The target is a putative phage protein from *Xenorhabdus bovienii*.

Target sequence: MKSLTLTIQKIIDIAKFAGLHIENQEIDTNAEFIIRKDVDVLQDDGSVYTGLVVFDAEYPEEGAMPIE

Starting nanobody, numbered straight along the chain: QVQLQESGGGLVQAGGSLRLSCAASGRTSSIKGMGWFRKAPGKEREFVAAIRWSGSSPYYADSVKGRFAFSRDNAKNTVYLQMNSLKPEDTAVYYCVADTSSRMVLTLADFLAYWGQGTQVTVSS

Every structure and every verdict on binding here is computed, and no experiment stands behind any of them.

Let's begin with one mutation in the nanobody's third binding loop, CDR3. Phe111 lies against the target's Phe55, Pro60, Gly63 and Ala64, a mostly greasy patch. Is binding better after p.Phe111Met, or not? Better, by prediction, so this variant becomes the parent sequence. Met111 covers the same four target residues. Methionine is as greasy as phenylalanine but slimmer and more flexible, which may let it settle into the patch more easily.

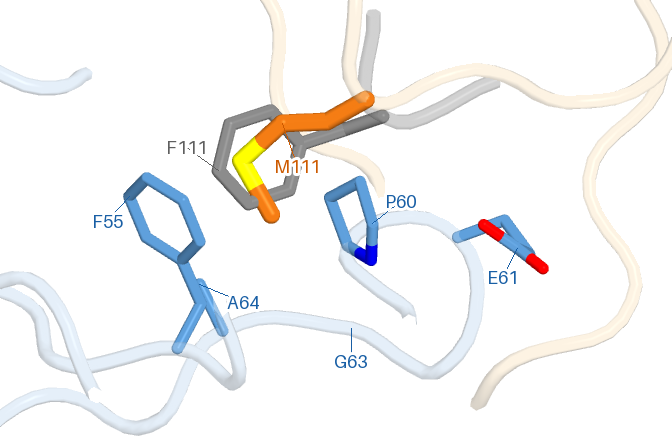
The close-up shows p.Phe111Met, with the old side chain in gray, the new one in orange, and the target's Phe55, Pro60, Glu61, Gly63 and Ala64 in blue. Throughout, dashed lines are the polar contacts of just the one model drawn; the text counts only contacts that most of the models share.

Next, two mutations together. In CDR2, the binder's Arg52 lies along the target's Leu42, Gln43 and Asp44 and forms a salt bridge with Asp44. In CDR3, Leu106 pairs backbone to backbone with the target's Asp40 and covers Asp40 and Leu42. What's the verdict on p.Arg52Leu/p.Leu106Val? Unfavourable, with far weaker predicted binding, and the parent sequence stays. The model can't place this variant reliably, so there are no new contacts to read. One plausible reason is that leucine has no charge to offer Asp44, but the variant doesn't separate the two mutations.

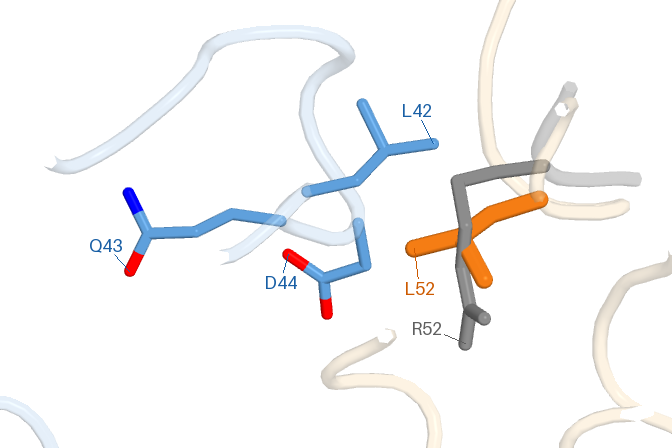
The close-up shows p.Arg52Leu beside the target's Leu42, Gln43 and Asp44.

Now CDR3 again. Ser102 makes a backbone-to-backbone hydrogen bond with the target's Asp44, while Met111 sits on the greasy patch we met first. Is binding to the target diminished in the p.Ser102Asp/p.Met111Trp variant? Yes, greatly diminished, according to the model, and the parent sequence is kept. Again the pose is too uncertain to interpret. Asp102 would bring a negative charge towards the target's own negative Asp44, which probably doesn't help, though bulky Trp111 could be just as much to blame.

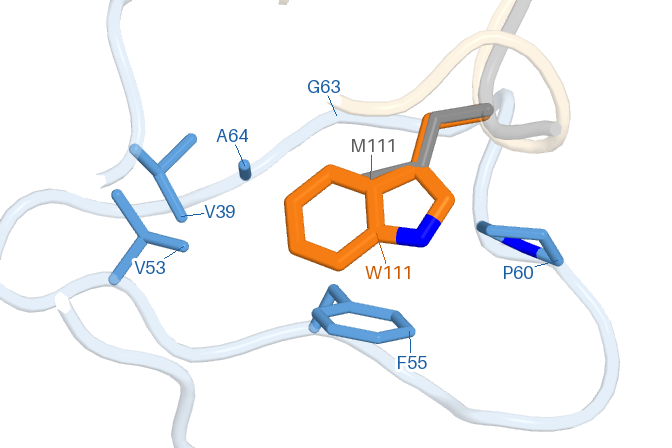
The close-up shows p.Met111Trp with the target's Val39, Val53, Phe55, Pro60, Gly63 and Ala64.

What if two neighbouring serines simply lose their hydroxyls? Ser101 has only light contact with the target's Asp44, Glu62 and Gly63, and Ser102 holds Asp44 through its backbone. Tighter or looser binding after p.Ser101Ala/p.Ser102Ala? Looser, the prediction says, so the parent sequence stands. Ala101 still grazes Glu61, Glu62 and Gly63, but Ala102 keeps only a faint touch on Asp44, and its hydrogen bond is gone. That loss is a likely contributor.

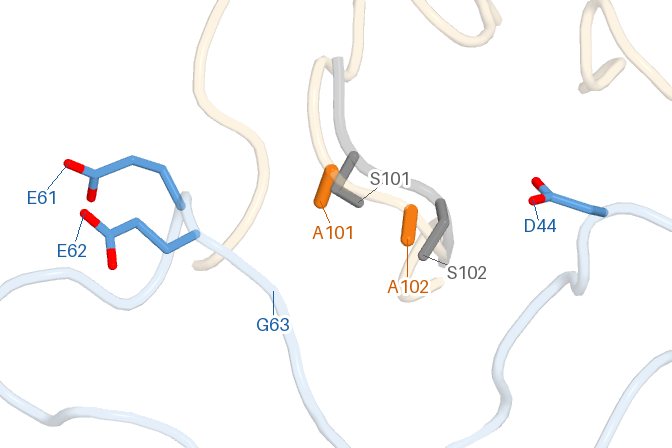
The close-up shows p.Ser101Ala and p.Ser102Ala near the target's Asp44, Glu61, Glu62 and Gly63.

The following pair spans two loops. Gly55, in CDR2, makes a backbone-to-backbone hydrogen bond with the target's Asp44. Arg103, in CDR3, rests on Val41 and Pro66. Is p.Gly55Ala/p.Arg103Tyr harmful or helpful? Helpful, apparently: predicted binding improves, and this variant is the new parent sequence. Ala55 only brushes Asp44, Asp45 and Gly46, without the old hydrogen bond. Tyr103, however, spreads over Val41, Ala64, Met65 and Pro66. Nearby, Ser102 now bonds to Asp44 in a different way, no longer backbone to backbone, and Met104 covers Leu42. An aromatic ring probably suits this largely greasy surface better than a charged chain, but the gain belongs to the pair.

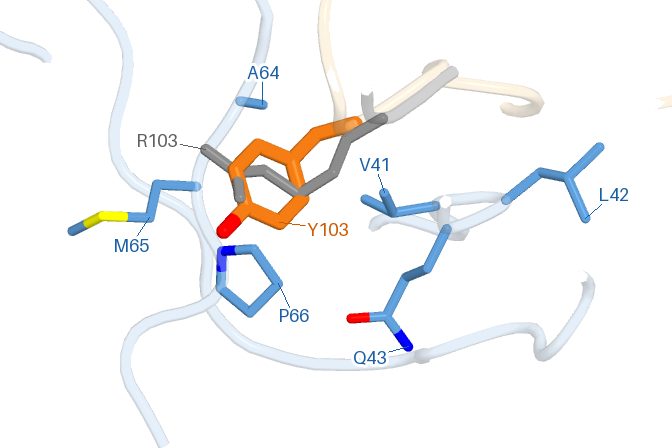
The close-up shows p.Arg103Tyr against the target's Val41, Leu42, Gln43, Ala64, Met65 and Pro66.

Back to positions 52 and 106, this time with two tyrosines. In the parent sequence, Arg52 still has its salt bridge with the target's Asp44, and Leu106 still pairs with Asp40 while covering Leu42. Is binding better after p.Arg52Tyr/p.Leu106Tyr, or not? Not. It's far worse, as modelled, and the parent sequence doesn't change. There is no trustworthy pose to explain it. As with leucine, tyrosine at 52 can't replace arginine's positive charge, which may matter here.

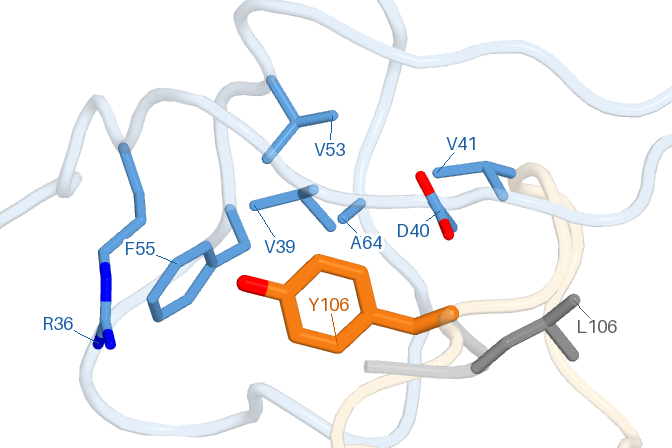
The close-up shows p.Leu106Tyr, laid onto the earlier design's pose, with the target's Arg36, Val39, Asp40, Val41, Val53, Phe55 and Ala64.

Consider a small residue and a polar one. Ala50, in CDR2, lightly meets the target's Leu42. Thr107, in CDR3, lies on Asp40, and its side chain hydrogen-bonds to that residue's backbone. What's the verdict on p.Ala50Tyr/p.Thr107Ile? Unfavourable: binding is predicted to be far weaker, and the parent sequence remains. The model gives no dependable contacts. Isoleucine can't make threonine's side-chain hydrogen bond, and tyrosine is much larger than alanine; either could be the trouble.

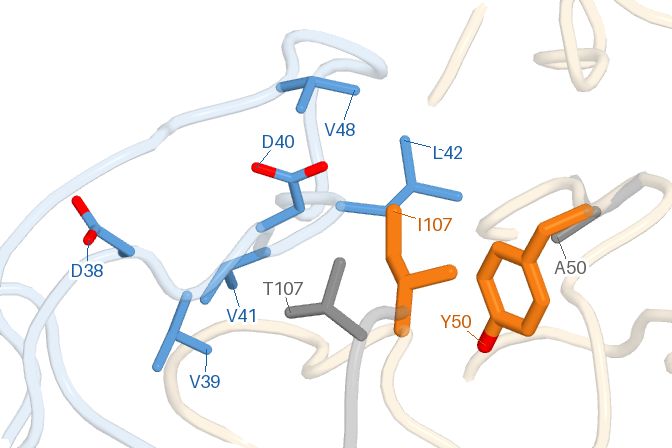
The close-up shows p.Ala50Tyr and p.Thr107Ile, laid onto the earlier design's pose, near the target's Asp38, Val39, Asp40, Val41, Leu42 and Val48.

Two more serines are up for change. In CDR2, the side chain of Ser54 hydrogen-bonds to the backbone of the target's Asp44. In CDR3, Ser101 lightly meets Asp44, Glu62 and Gly63. Is binding to the target diminished in the p.Ser54Pro/p.Ser101Tyr variant? Yes, and by a wide margin in the prediction, so the parent sequence holds. Tyr101 does gain a firmer hold on Glu62. Yet Pro54, with no hydroxyl, merely grazes Asp44, and Ser102 loses its hydrogen bond to the same residue. The weaker grip on Asp44 is a reasonable suspect.

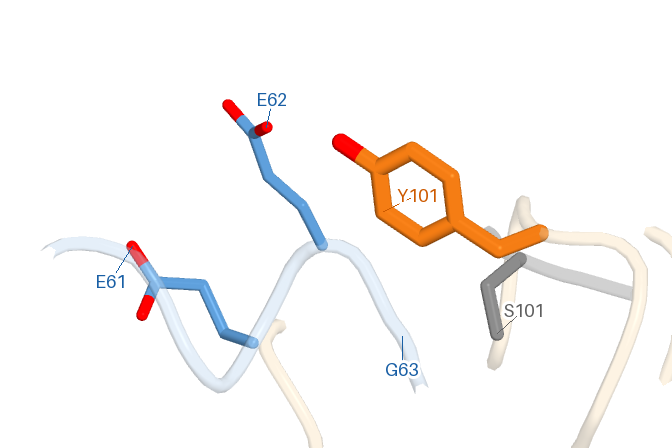
The close-up shows p.Ser101Tyr beside the target's Glu61, Glu62 and Gly63.

Here are 52 and 106 once more. Arg52 covers the target's Leu42, Gln43 and Asp44, with its salt bridge to the last; Leu106 has its backbone pairing with Asp40 and its contact with Leu42. Tighter or looser binding after p.Arg52Ser/p.Leu106Phe? Much looser, by prediction, and the parent sequence stays in place. The pose is unreliable. Serine is polar but short and uncharged, so the salt bridge would again be impossible. All three replacements of Arg52 so far share that flaw, though each comes with a change at 106.

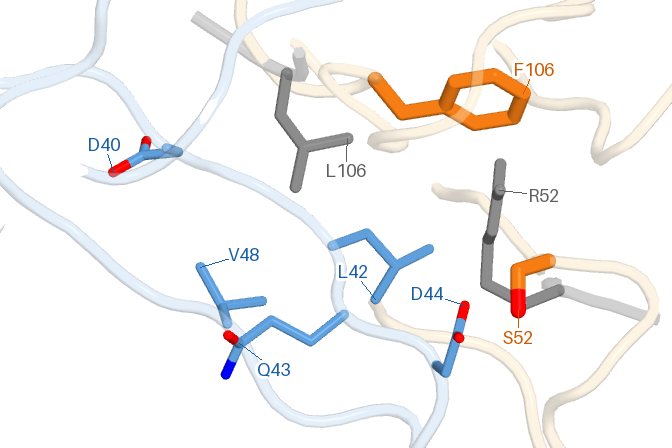
The close-up shows p.Arg52Ser and p.Leu106Phe with the target's Asp40, Leu42, Gln43, Asp44 and Val48.

A single mutation is easier to read. Ser101 has its light contacts with the target's Asp44, Glu62 and Gly63. Is p.Ser101Pro harmful or helpful? Harmful, apparently; the model expects weaker binding, and the parent sequence is unchanged. Pro101 actually makes fuller contact with Glu62 and Gly63. Elsewhere, Ser102 loses its hydrogen bond to Asp44, Tyr103 leaves Met65, and Ala113 leaves Glu61. Proline is rigid, so it may disturb its neighbours in the loop.

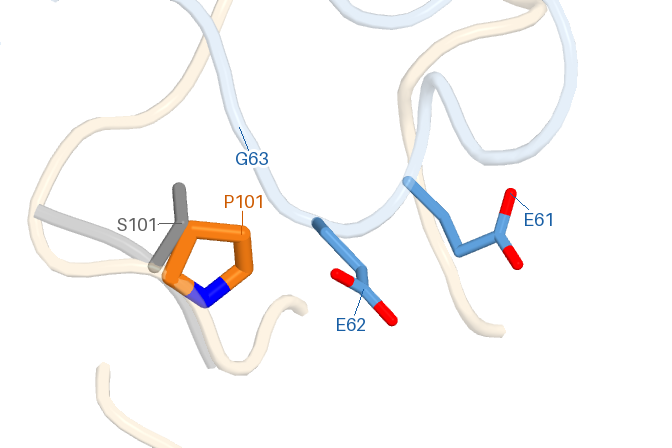
The close-up shows p.Ser101Pro near the target's Glu61, Glu62 and Gly63.

Now a positive charge arrives in CDR2. Ser54 hydrogen-bonds to the backbone of the target's Asp44, and Tyr103 covers Val41, Ala64, Met65 and Pro66. Is binding better after p.Ser54Lys/p.Tyr103Phe, or not? Not better; it's predicted to be about the same, and the parent sequence is retained. Lys54 lies against Asp44, where opposite charges may make up for the lost hydrogen bond. Phe103 covers the same four residues as tyrosine did, so the ring's hydroxyl seems to matter little.

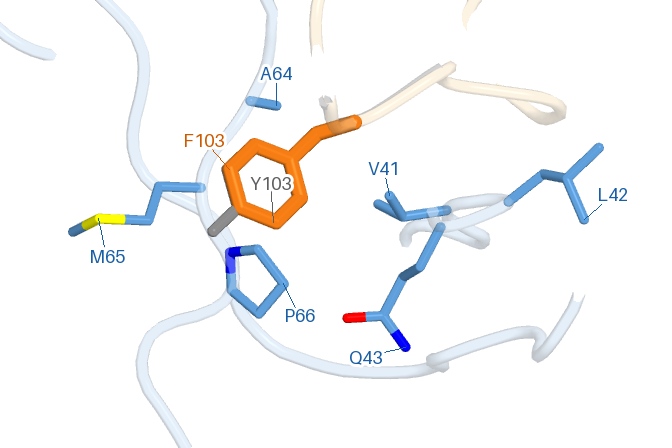
The close-up shows p.Tyr103Phe, here paired with p.Ser54Lys, against the target's Val41, Leu42, Gln43, Ala64, Met65 and Pro66.

Keep Phe103 and reverse the charge at 54. The starting contacts are the same: Ser54 on the backbone of the target's Asp44, Tyr103 on the patch from Val41 to Pro66. What's the verdict on p.Ser54Asp/p.Tyr103Phe? Unfavourable, with far weaker predicted binding; the parent sequence survives. No reliable contacts come with it, but the comparison is useful. This variant and the previous one differ only at position 54, so aspartate fares far worse there than lysine. Repulsion between Asp54 and the target's Asp44 is the likely reason.

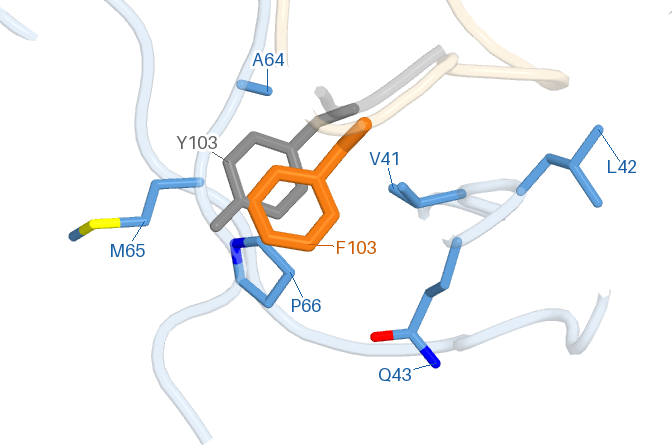
The close-up shows p.Tyr103Phe, here paired with p.Ser54Asp, against the target's Val41, Leu42, Gln43, Ala64, Met65 and Pro66.

Ala50 returns, now alone and with a modest enlargement. In the parent sequence it just reaches the target's Leu42. Is binding to the target diminished in the p.Ala50Val variant? Yes, diminished, the model predicts, and the parent sequence stays. Val50 makes fuller contact with Leu42, greasy against greasy, but Ser102 loses its hydrogen bond to Asp44. The extra bulk may shift the fit slightly, at the cost of that bond.

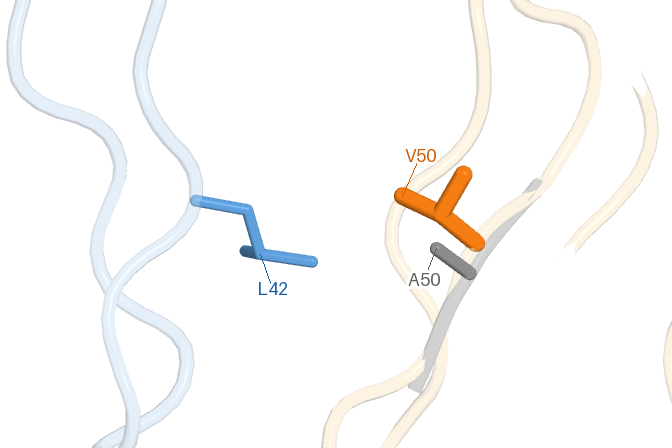
The close-up shows p.Ala50Val beside the target's Leu42.

The next variant restores an old glycine and tries a new residue at 103. Ala55 brushes the target's Asp44, Asp45 and Gly46, while Tyr103 covers Val41, Ala64, Met65 and Pro66. Tighter or looser binding after p.Ala55Gly/p.Tyr103Asn? Neither, really: the prediction is about level, and the parent sequence is kept. Gly55 regains its backbone pairing with Asp44. Asn103 covers only Val41, but its side chain hydrogen-bonds to the backbone of Ala64. Ser101 gains Glu62, while Ser102 loses its bond to Asp44 and Met104 leaves Leu42. Gains and losses seem to cancel.

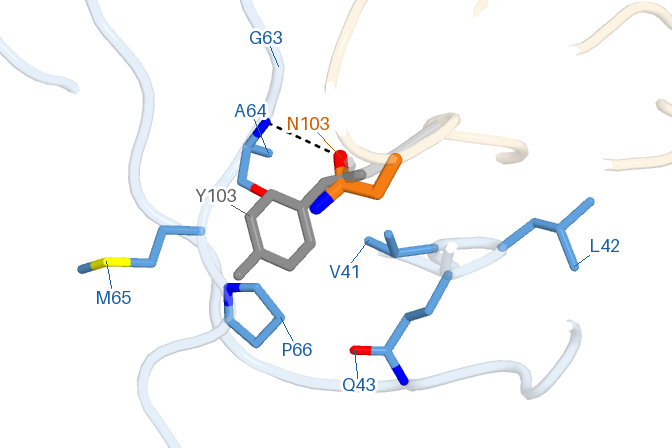
The close-up shows p.Tyr103Asn with the target's Val41, Leu42, Gln43, Gly63, Ala64, Met65 and Pro66.

Two CDR3 positions change next. Ser101 has its light contacts with the target's Asp44, Glu62 and Gly63, and Leu108 lies on Arg36 and Val39, both on a strand. Is p.Ser101Thr/p.Leu108Tyr harmful or helpful? Helpful, apparently, with better predicted binding, and the variant becomes the parent sequence. Thr101 and Tyr108 meet the same target residues as before. The visible gain is elsewhere: Lys32, in CDR1, now forms a salt bridge with Asp44, and Thr107 shifts its packing from Asp40 to Val39. Tyrosine's broad ring may also suit a surface that is part charged, part greasy, but the two mutations can't be separated.

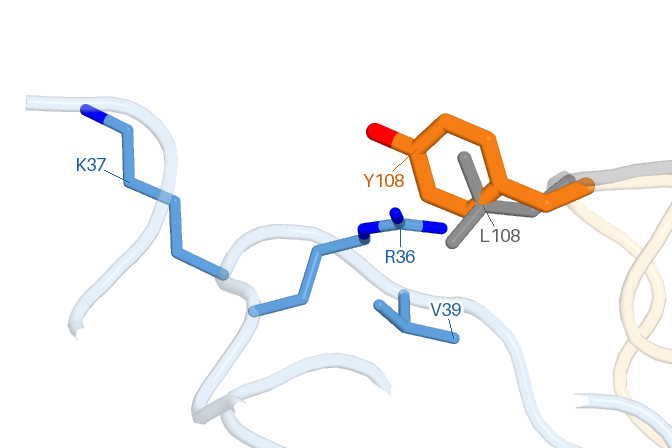
The close-up shows p.Leu108Tyr against the target's Arg36, Lys37 and Val39.

Would a charge do better opposite Arg36? Tyr108 covers that residue and Val39, and Ala113 sits on the target's Glu61. Is binding better after p.Tyr108Glu/p.Ala113Asn, or not? Not. It's worse, by prediction, and the parent sequence holds. Glu108 does form a salt bridge with Arg36, and Asn113 keeps Glu61. But Glu108 no longer covers Val39, and Lys32 loses its salt bridge with Asp44. The new charge pair apparently doesn't repay what goes missing.

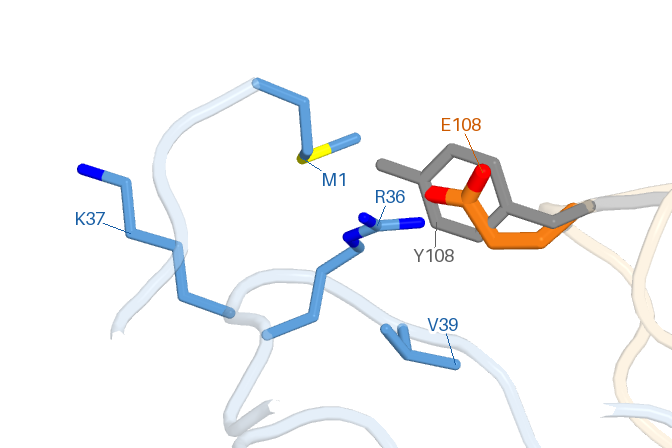
The close-up shows p.Tyr108Glu near the target's Met1, Arg36, Lys37 and Val39.

Phenylalanine gets another try at 106, now with Arg52 intact. Ser102 hydrogen-bonds to the target's Asp44, and Leu106 pairs with Asp40 and covers Leu42. What's the verdict on p.Ser102Gly/p.Leu106Phe? Unfavourable, with weaker predicted binding, so the parent sequence remains. Phe106 keeps the backbone pairing and even reaches further, to Val41 and Val48. Gly102, with no side chain, only grazes Asp44, and Lys32 loses its salt bridge there. Tyr103 also leaves Val41. The poorer hold on Asp44 may outweigh the added greasy contact.

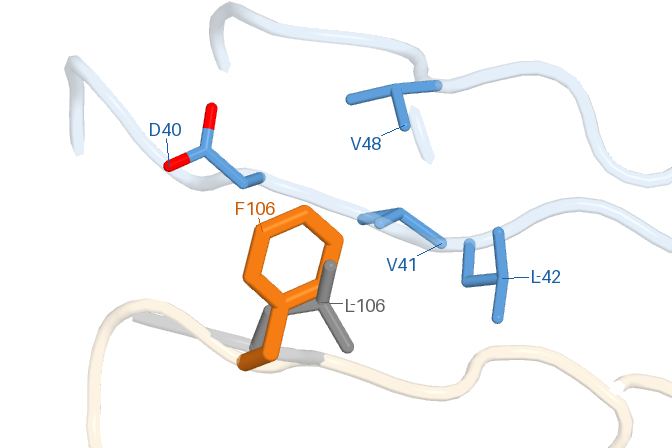
The close-up shows p.Leu106Phe with the target's Asp40, Val41, Leu42 and Val48.

Finally, two long, positive side chains meet an acidic neighbourhood. Ser102 hydrogen-bonds to the target's Asp44; Thr107 lies on Val39 and bonds to the backbone of Asp40. Is binding to the target diminished in the p.Ser102Arg/p.Thr107Arg variant? Yes, far diminished in the prediction, and the parent sequence is unchanged. Arg102 only skims Leu42, Gln43 and Asp44, and Arg107 bonds to the backbone of Asp38 instead. The binder's Asp110 gains a salt bridge with Arg36, but Lys32 loses its own with Asp44. Two bulky side chains may fit poorly where small ones sat, though the contacts don't fully account for so large a drop.

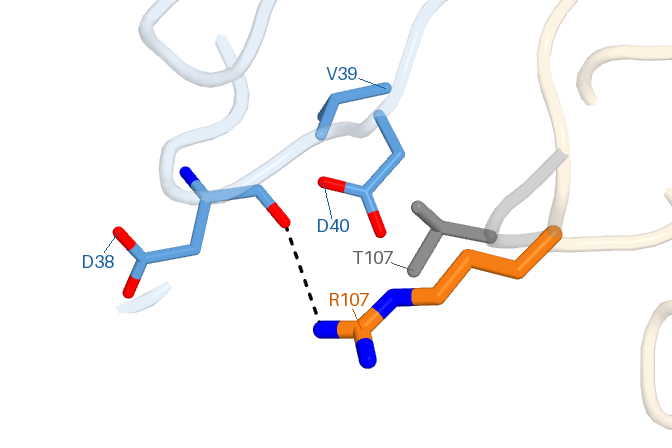
The close-up shows p.Thr107Arg beside the target's Asp38, Val39 and Asp40.

The best design overall is therefore the p.Ser101Thr/p.Leu108Tyr variant, which also carries p.Phe111Met, p.Gly55Ala and p.Arg103Tyr. It is predicted to bind far better than the starting nanobody, although confidence in its modelled interface is only moderate.

Final sequence: QVQLQESGGGLVQAGGSLRLSCAASGRTSSIKGMGWFRKAPGKEREFVAAIRWSASSPYYADSVKGRFAFSRDNAKNTVYLQMNSLKPEDTAVYYCVADTTSYMVLTYADMLAYWGQGTQVTVSS

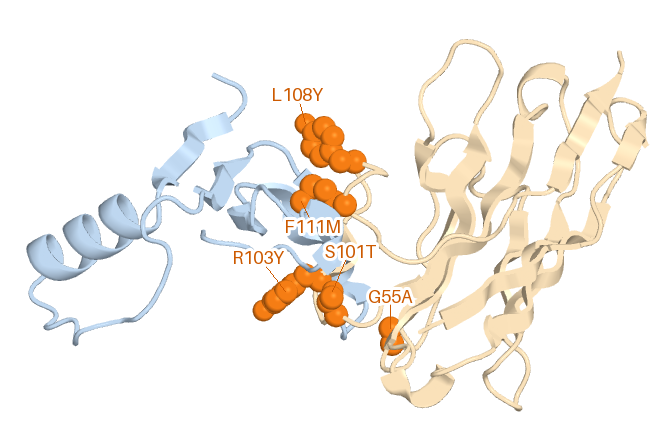
The whole final complex is shown with the target in pale blue, the binder in pale orange, and the side chains that differ from the start as orange spheres.

So what does this target want? The predictions favor a positive, small and polar surround for its Asp44: Arg52, Lys32 and Ser102 all meet it. Every replacement of Arg52 or Ser102 fares worse, though always alongside another mutation. Position 54 accepts serine or lysine, but aspartate looks like a poor choice.

Along the target's strand, the predictions favor Leu106, whose backbone pairs with Asp40, and Thr107, whose side chain bonds to the same residue's backbone. Changes at either do poorly, again never tested alone. Ala50 should stay small, since even valine on its own weakens predicted binding. Tyrosine at 108 looks preferable to glutamate, with the same caution about partners.

At the greasy patch around Phe55 and Pro60, methionine at 111 is favored over phenylalanine, a clean single comparison. Position 103 is more forgiving: tyrosine, phenylalanine and asparagine come out similar in their pairings. Position 101 favors a small, flexible residue such as serine or threonine, and proline alone is unfavorable. Above all, avoid negative charge facing Asp44, and be wary of bulk where a small residue already fits.